# Editing a minibinder against Vibrio caribbeanicus VasD

Target, the type VI secretion lipoprotein VasD: MKIGLLILALLLGGCSSGPKPVTSPFSLTIKADKTINPSASNTANPVIVRMYQLTDIQTFEQTPFIDLYEKDSQVLGANLISKQVLPVIVPNSDISKVIEINKSAQYVAVLVEFVNFKGSETKSYSAVPIDEEQFLRLRISQSKVSLETVTPETSWWNIF

Starting binder, 68 residues: DDEEEESEKERMRQMREFAQEVLEKRKNKKNDDDDDDDDEEEEVERRIRSYLEYMMQLRENIKEYRQQ

Modelled complex:
């Protein structure tokens, strides 16, 4: 009886590991023109972008820049699936990378750390891509950002 | 304090990674043209300086916002 309990405990301990996150890879294209992130002197600057994967967008959308900048994990709470900081984006750049999107994510959101954040469009978001052909497009110009999920046009390729 | 200290560590890490990336791009270029060496060193310095100036300006603007 006691030997059987010991064997059972060993089997349980040997088989248990935590679940691995289920993710799918998608392309992210980043295009930043020569005007990004202007200072008060209108000089362009490099910029840091945080990318979030979220289950719901409402809190992110309603939260001011300063609160996300200082305490994003606390503010986003249970909505936050993952957070990553993109490589520094310099003026006049065109970058592609692969990102892993968690299957439980509903939205991808970005916070752009513009130097003049008070007068800037620092936030953008899009529904996560769901089809293998889709990709994310991030565009930054001056003090504005746009993130979108793009579906390539298959029928139009044959026209051109 | 702990949040502020952790945020500063993250900013230092980002700065080191950016500087390393800039320096690695310089190393990977073939040096077939000696006339361009001074221009590339100036470009590396300009990119690092621009990043530092950006970080200092953002930090100052955050500080000013908190004082309102």
């Amino acid at each position: 009886m006691k030997i059987g309990l010991l064997i059972l405990a060993l089997l349980l301990g040997g088989c248990s590991s935590g679940p691995k996150p289920v993710t799918s890879p998608f392309s992210l294209t980043i295009k930043a023109d020569k005007t990004i992130n202007p200072s008060a002197s209108n000089t362009a600057n490099p910029v840091i972008v945080r990318m979030y994967q979220l289950t719901d967008i409402q809190t992110f959308e309603q939260t001011p820049f300063i609160d996300l900048y200082e305490k994003d994990s606390q503010v986003l709470g249970a909505n936050l699936i993952s957070k990553q900081v993109l490589p520094v984006i310099v003026p006049n750049s065109d970058i592609s990378k692969v990102i892993e999107i968690n299957k439980s994510a509903q939205y991808v959101a970005v916070l752009v750390e513009f130097v003049n954040f008070k007068g800037s469009e620092t936030k953008s978001y899009s529904a996560v891509p769901i089809d293998e052909e889709q990709f994310l497009r991030l565009r930054i110009s001056q003090s504005k950002v746009s993130l979108e999920t793009v579906t390539p046009e298959t029928s139009w390729w044959n026209i051109f | 304090d702990d949040e502020e200290e952790e945020s500063e560590k993250e900013r230092m890490r980002q700065m080191r990674e950016f500087a390393q990336e800039v320096l690695e791009k310089r190393k990977n270029k073939k040096n077939d043209d000696d006339d361009d060496d001074d221009d590339e060193e100036e470009e590396v310095e300009r990119r690092i300086r621009s990043y530092l100036e950006y970080m200092m300006q953002l930090r100052e603007n955050i500080k000013e916002y908190r004082q309102q």

The site spans the target's loops around Pro46, Ile48, Val88 and Val115, a helical stretch including Tyr69 and Glu70, and strand residues Arg50, Lys83 and Val85. The binder meets it with two helices. All structures and changes in binding here are computed, not measured.

Each candidate edits the baseline, the best binder so far, which starts as the sequence above.

## 1. Glu3Gln/Ser7Asn

In binder helix 1, Glu3 grazes target Lys71 and Gln74, while Ser7 has no steady partner. The pair is predicted to be harmless, and the baseline stays. Gln3 hydrogen-bonds to target Asp72 and Ser73, and Asn7 to Lys83, but the new bonds bring no clear gain.

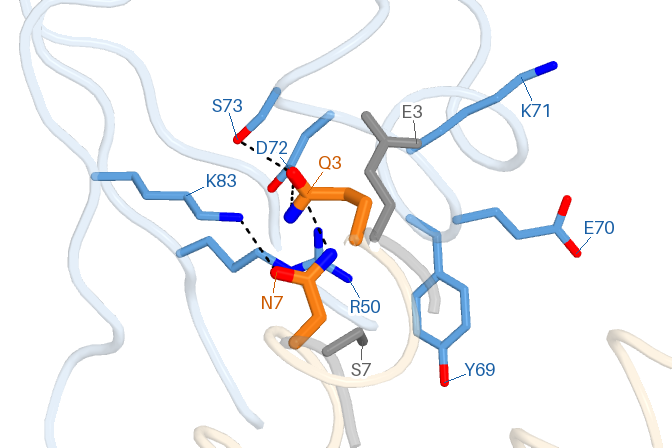
Glu3Gln/Ser7Asn near target Asp72, Ser73 and Lys83, with old side chains gray, new ones orange and target residues blue. In every panel, a dashed line is a polar contact in that particular model; the text goes by what most predictions agree on, which may be fewer bonds.

## 2. Glu4Ala/Phe18His

Also in helix 1, Glu4 makes no lasting contact, and Phe18 rests on target Val88 and Val90. This candidate comes out level in the prediction and is not kept. Neither new residue holds a contact, suggesting that the phenylalanine's packing contributes little.

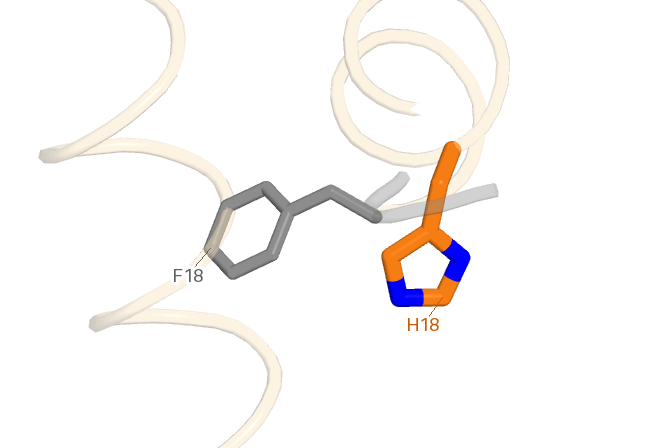
Phe18His, with no target residue close enough to draw.

## 3. Gln14Asp/Tyr54Leu/Asn61Asp

Gln14 of helix 1 brushes target Ile48 and Val85. In helix 2, Tyr54 sits among target Asn37, Asn45 through Ile48, and Val115, hydrogen-bonding to the backbone of Ile48 and Glu113. Binder Asn61 bonds to the target's Val115 backbone.

The candidate is predicted to bind far worse and is dropped. It has no reliable pose. Leucine cannot supply tyrosine's hydrogen bonds, but either new negative charge could also be responsible.

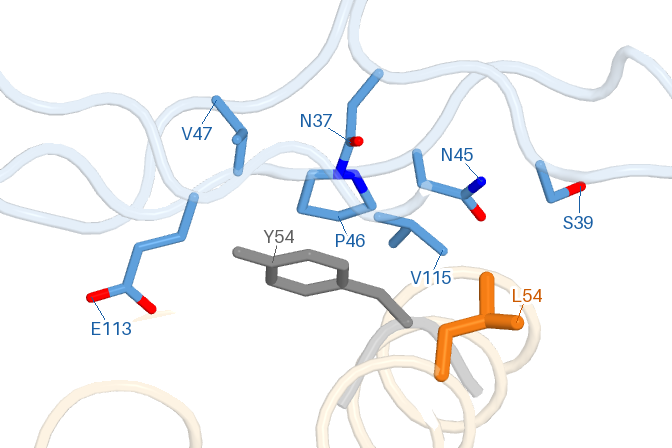
Tyr54Leu among target Asn45, Pro46, Glu113 and Val115.

## 4. Gln14Val/Ile62Val

Gln14 only skims the target, whereas Ile62 of helix 2 packs against target Ile66, Tyr69 and Phe117. Predicted binding hardly moves, so the baseline stands. Val14 settles onto target Ile48 and Val85, and Val62 keeps the isoleucine's partners. Binder Tyr54 loses its packing on Ile48, possibly offsetting a gain.

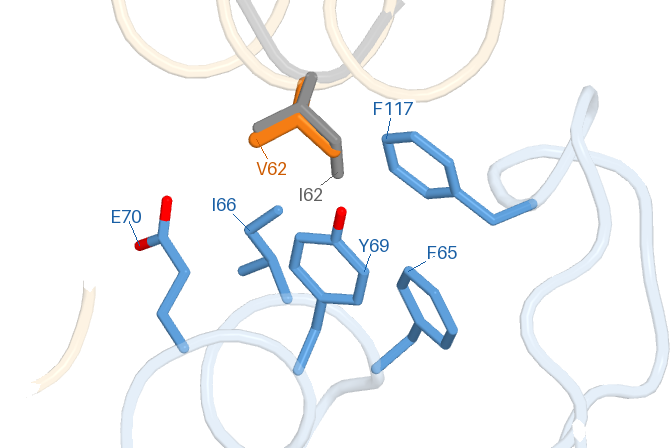
Ile62Val beside target Ile66, Tyr69 and Phe117.

## 5. Tyr54Pro/Gln57His/Leu58Tyr

Along helix 2, Tyr54 lies against the target's Pro46 loop, Gln57 touches target Val115, and Leu58 contacts Tyr69, Val115 and Phe117. This is expected to be a much weaker binder and is discarded. No dependable pose emerges. Proline removes the phenol and tends to break helices, though the other edits may contribute.

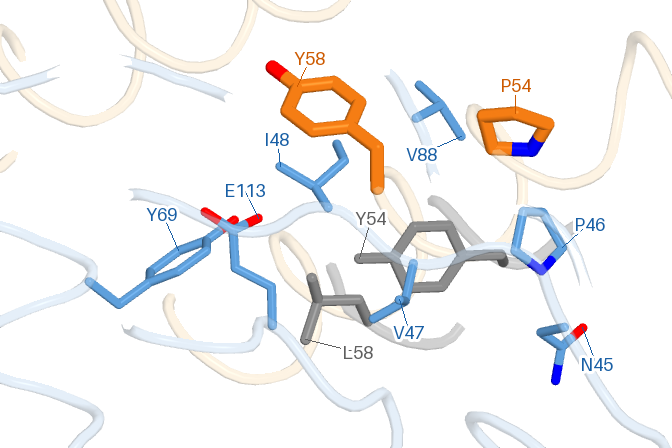
Tyr54Pro/Leu58Tyr laid onto the earlier pose, near target Pro46, Ile48 and Tyr69.

## 6. Gln57Met/Ile62Val

Gln57 leans on target Val115, and Ile62 on the patch around Phe117. The prediction shows a tie, leaving the baseline in place. Met57 also reaches target Ser39, while Val62 preserves its contacts. Both positions appear to tolerate these nonpolar replacements.

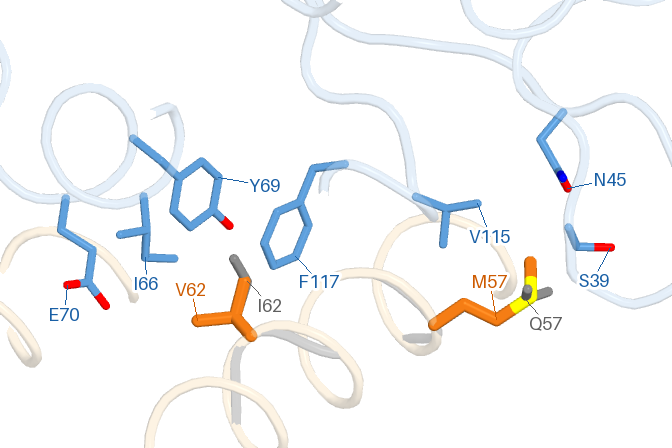
Gln57Met/Ile62Val with target Ser39, Ile66, Val115 and Phe117.

## 7. Phe18Leu/Tyr54Trp/Arg66Leu

Phe18 covers target Val88 and Val90, Tyr54 bonds to the target backbone, and Arg66 of helix 2 forms a salt bridge with target Glu70. The trio comes out far behind in the prediction and is set aside. The model cannot place it convincingly. Tryptophan may be unable to reproduce tyrosine's fit and bonding, but leucine also gives up the salt bridge.

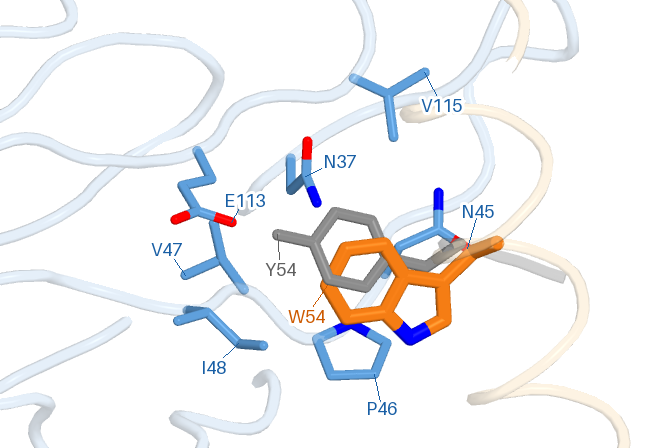
Tyr54Trp among target Asn37, Pro46, Ile48 and Glu113.

## 8. Arg11Lys/Tyr65Trp

Arg11 of helix 1 touches target Tyr69 and pairs with Glu113, close to the like-charged Arg50. Tyr65 of helix 2 lies on target Ile66, Phe117 and Lys118. These edits are predicted to be harmless and are not adopted. Lys11 loses the Tyr69 contact but keeps the salt bridge, and Trp65 covers the same residues. Preserving charge and aromatic character seems sufficient.

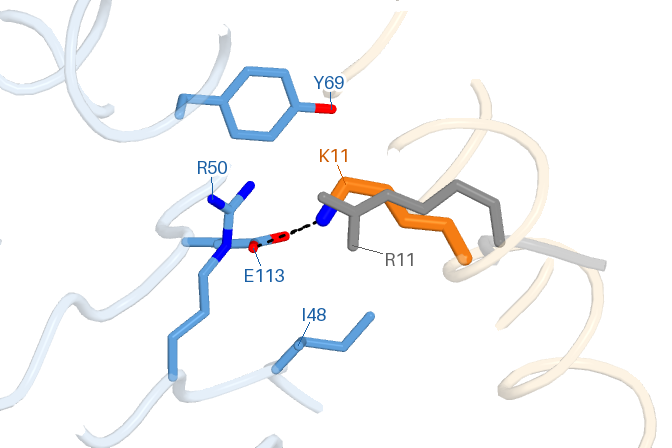
Arg11Lys near target Arg50, Tyr69 and Glu113.

## 9. Tyr54Thr/Ile62Leu/Arg66Lys

Tyr54 bonds to the backbone of target Ile48 and Glu113, Ile62 packs near target Phe117, and Arg66 pairs with target Glu70. Predicted binding falls sharply, and the baseline is retained. The pose is too uncertain to read. Threonine's hydroxyl probably cannot reach as far as tyrosine's. Every replacement of Tyr54 so far has come with a large predicted loss, although none was made alone.

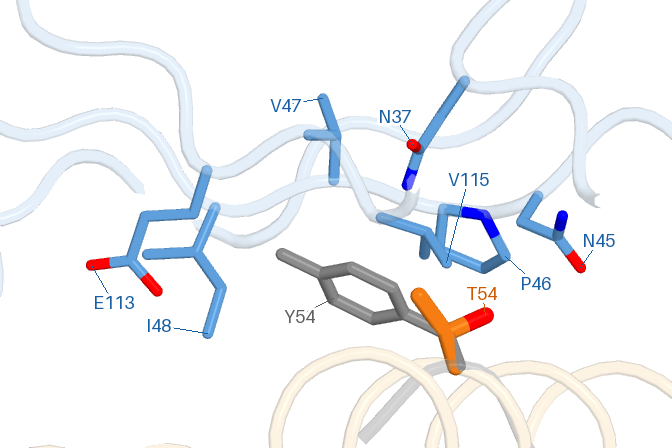
Tyr54Thr among target Pro46, Ile48, Glu113 and Val115.

## 10. Glu3Asp/Asn61Ser

Glu3 sits at the fringe of the site, and Asn61 hydrogen-bonds to the backbone of target Val115. The candidate is expected to bind about equally well and is not carried forward. Asp3 has no steady contact, while Ser61 keeps the bond and touches target Phe117. Some neighbouring packing is lost, but a smaller polar residue apparently serves.

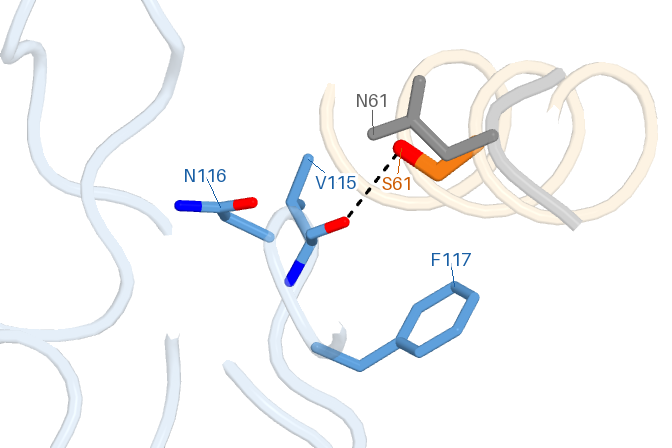
Asn61Ser beside target Val115, Asn116 and Phe117.

## 11. Ser7Asn/Gln14Val/Ile62Val

Ser7 lacks a partner, Gln14 grazes target Ile48 and Val85, and Ile62 contacts target Ile66, Tyr69 and Phe117. The combination is predicted to bind better and becomes the baseline.

Asn7 hydrogen-bonds to target Asp72, Lys83 and the Glu70 backbone, and binder Glu3 now engages Lys71 and Asp72. Val14 packs on target Val85, and Val62 keeps its partners. The valines alone were neutral in candidate 4, so Asn7 likely tips the balance, its amide suiting both acidic and basic neighbours. Context seems to matter, since it brought no gain alongside Glu3Gln in candidate 1.

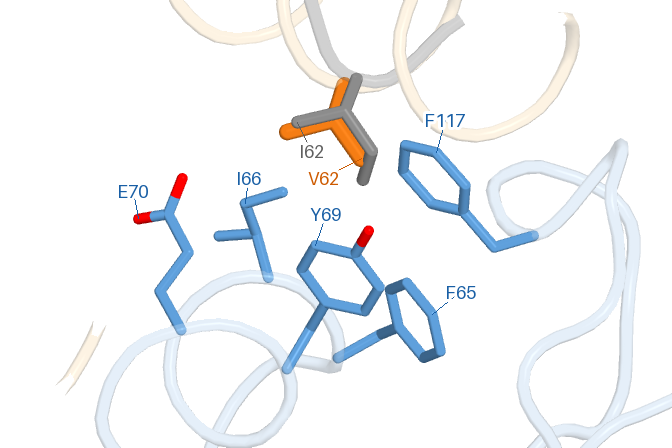
Ile62Val against target Ile66, Tyr69 and Phe117.

## 12. Leu58Tyr/Arg66Lys

Leu58 nestles among target Tyr69, Glu113, Val115 and Phe117, while Arg66 pairs with target Glu70. The edits are predicted to be very harmful and are rejected.

Lys66 keeps the salt bridge. Tyr58 reaches target Phe65 and Phe114 but leaves Phe117, and binder Tyr51 and Tyr54 lose some packing. The larger ring may be displacing helix 2, though neither edit is tested alone.

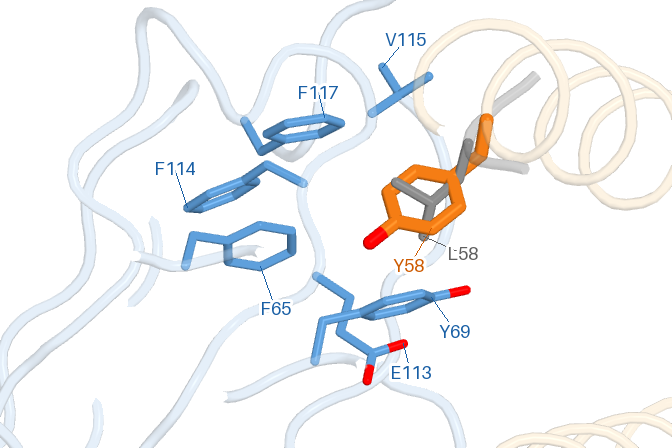
Leu58Tyr among target Phe65, Tyr69, Phe114 and Val115.

## 13. Ser50Gln/Tyr51Ala

In helix 2, Ser50 lightly touches target Asn45 and Pro46, and Tyr51 packs on target Pro46, Ile48 and Val88. This candidate comes out ahead in the prediction and takes over as the baseline.

Gln50 hydrogen-bonds to the backbone of target Ala44 and packs on Pro46, which Ala51 merely brushes. Binder Tyr54 regains its packing on target Ile48. The longer amide and the removal of a bulky ring may both help the helix settle, but their effects cannot be separated.

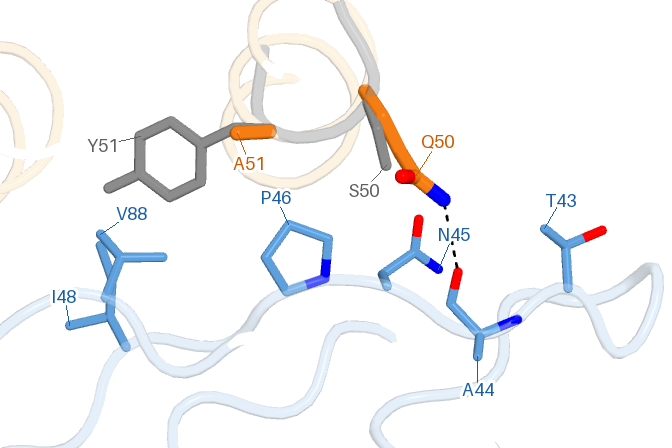
Ser50Gln/Tyr51Ala near target Ala44, Pro46, Ile48 and Val88.

## 14. Glu4Ala/Glu8Asp

Glu4 now rests on target Lys71 and the like-charged Glu70, and Glu8 of helix 1 hydrogen-bonds to target Tyr69. Expected binding is essentially unchanged, as is the baseline. Ala4 removes the charge conflict and makes a backbone hydrogen bond with target Glu70, but the shorter Asp8 loses its bond. The effects may cancel.

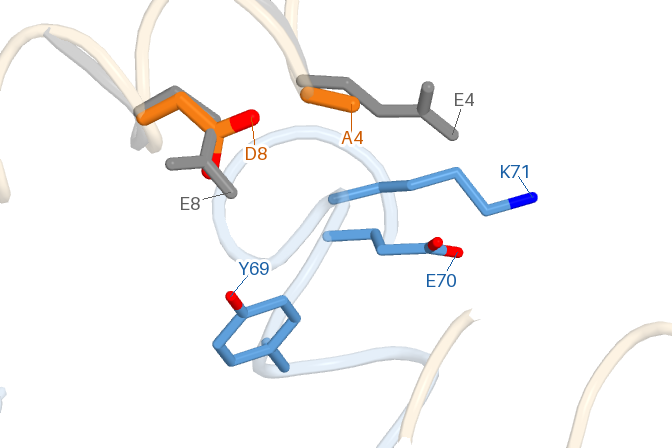
Glu4Ala/Glu8Asp beside target Tyr69, Glu70 and Lys71.

## 15. Asn7Trp/Ala51Asp

Asn7 links target Glu70, Asp72 and Lys83, and Ala51 just reaches target Pro46. The result is expected to be a far weaker binder and is not kept.

Trp7 packs on target Arg50, Asp72, Lys83 and Val85 but retains only the Asp72 hydrogen bond, and binder Glu3 and Glu4 lose contacts. Asp51 puts a charge against the target's nonpolar Pro46. Either mismatch could explain the drop.

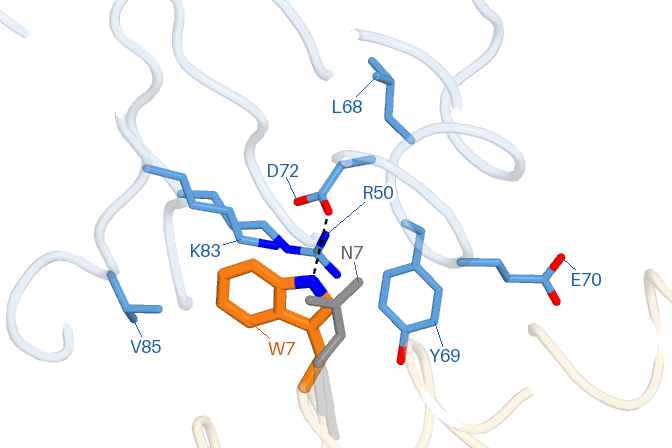
Asn7Trp among target Arg50, Asp72, Lys83 and Val85.

## 16. Glu3Gln/Asp35Glu

Glu3 bonds to the backbone of target Asp72, Ser73 and Gln74, despite sharing Asp72's charge. Asp35 of helix 2 has no steady target contact. The prediction finds little difference, and the baseline holds. Gln3 sheds the repulsion but keeps only the Gln74 bond, and Glu35 remains unengaged. New salt bridges from binder Glu10 to target Arg50 and Lys83 yield no net gain.

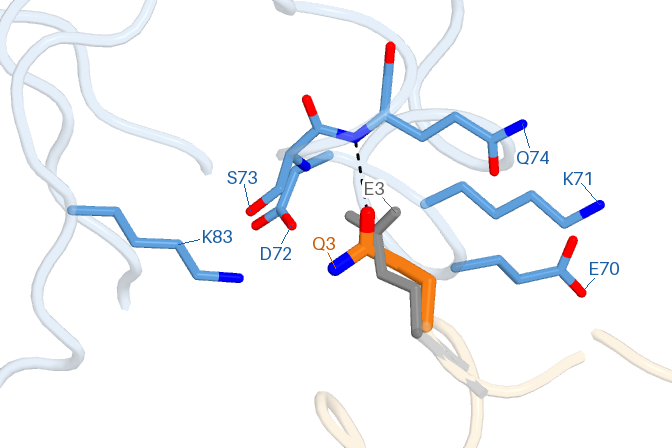
Glu3Gln near target Lys71, Asp72, Ser73 and Gln74.

## What the predictions favor

The best design is candidate 13, carrying Ser7Asn/Gln14Val/Ser50Gln/Tyr51Ala/Ile62Val. It is predicted to bind far better than the start, with a confidently modelled interface.

Its sequence: DDEEEENEKERMRVMREFAQEVLEKRKNKKNDDDDDDDDEEEEVERRIRQALEYMMQLRENVKEYRQQ

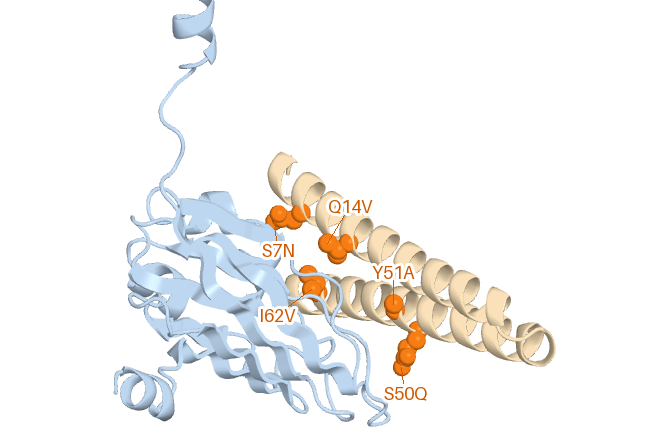
The final complex, target pale blue and binder pale orange, with changed side chains as orange spheres.

The predictions favor keeping binder Tyr54, which combines packing with bonds to the target backbone, and Leu58 against target Tyr69, Val115 and Phe117. Nearby, the binder does well with a small polar residue at 61, valine or isoleucine at 62, an aromatic at 65 and arginine at 66, facing target Glu70. Gln50 paired with Ala51 suits the target's Pro46 loop.

On helix 1, the preference is for Asn7 between target Asp72 and Lys83, a positive residue at 11 for target Glu113, and Val14 over target Ile48 and Val85. Binder positions 3, 4 and 18 look forgiving.

The edits to avoid are replacements of Tyr54, large rings at 7 or 58, and aspartate at 51, with the caveat that each was tried only alongside other edits.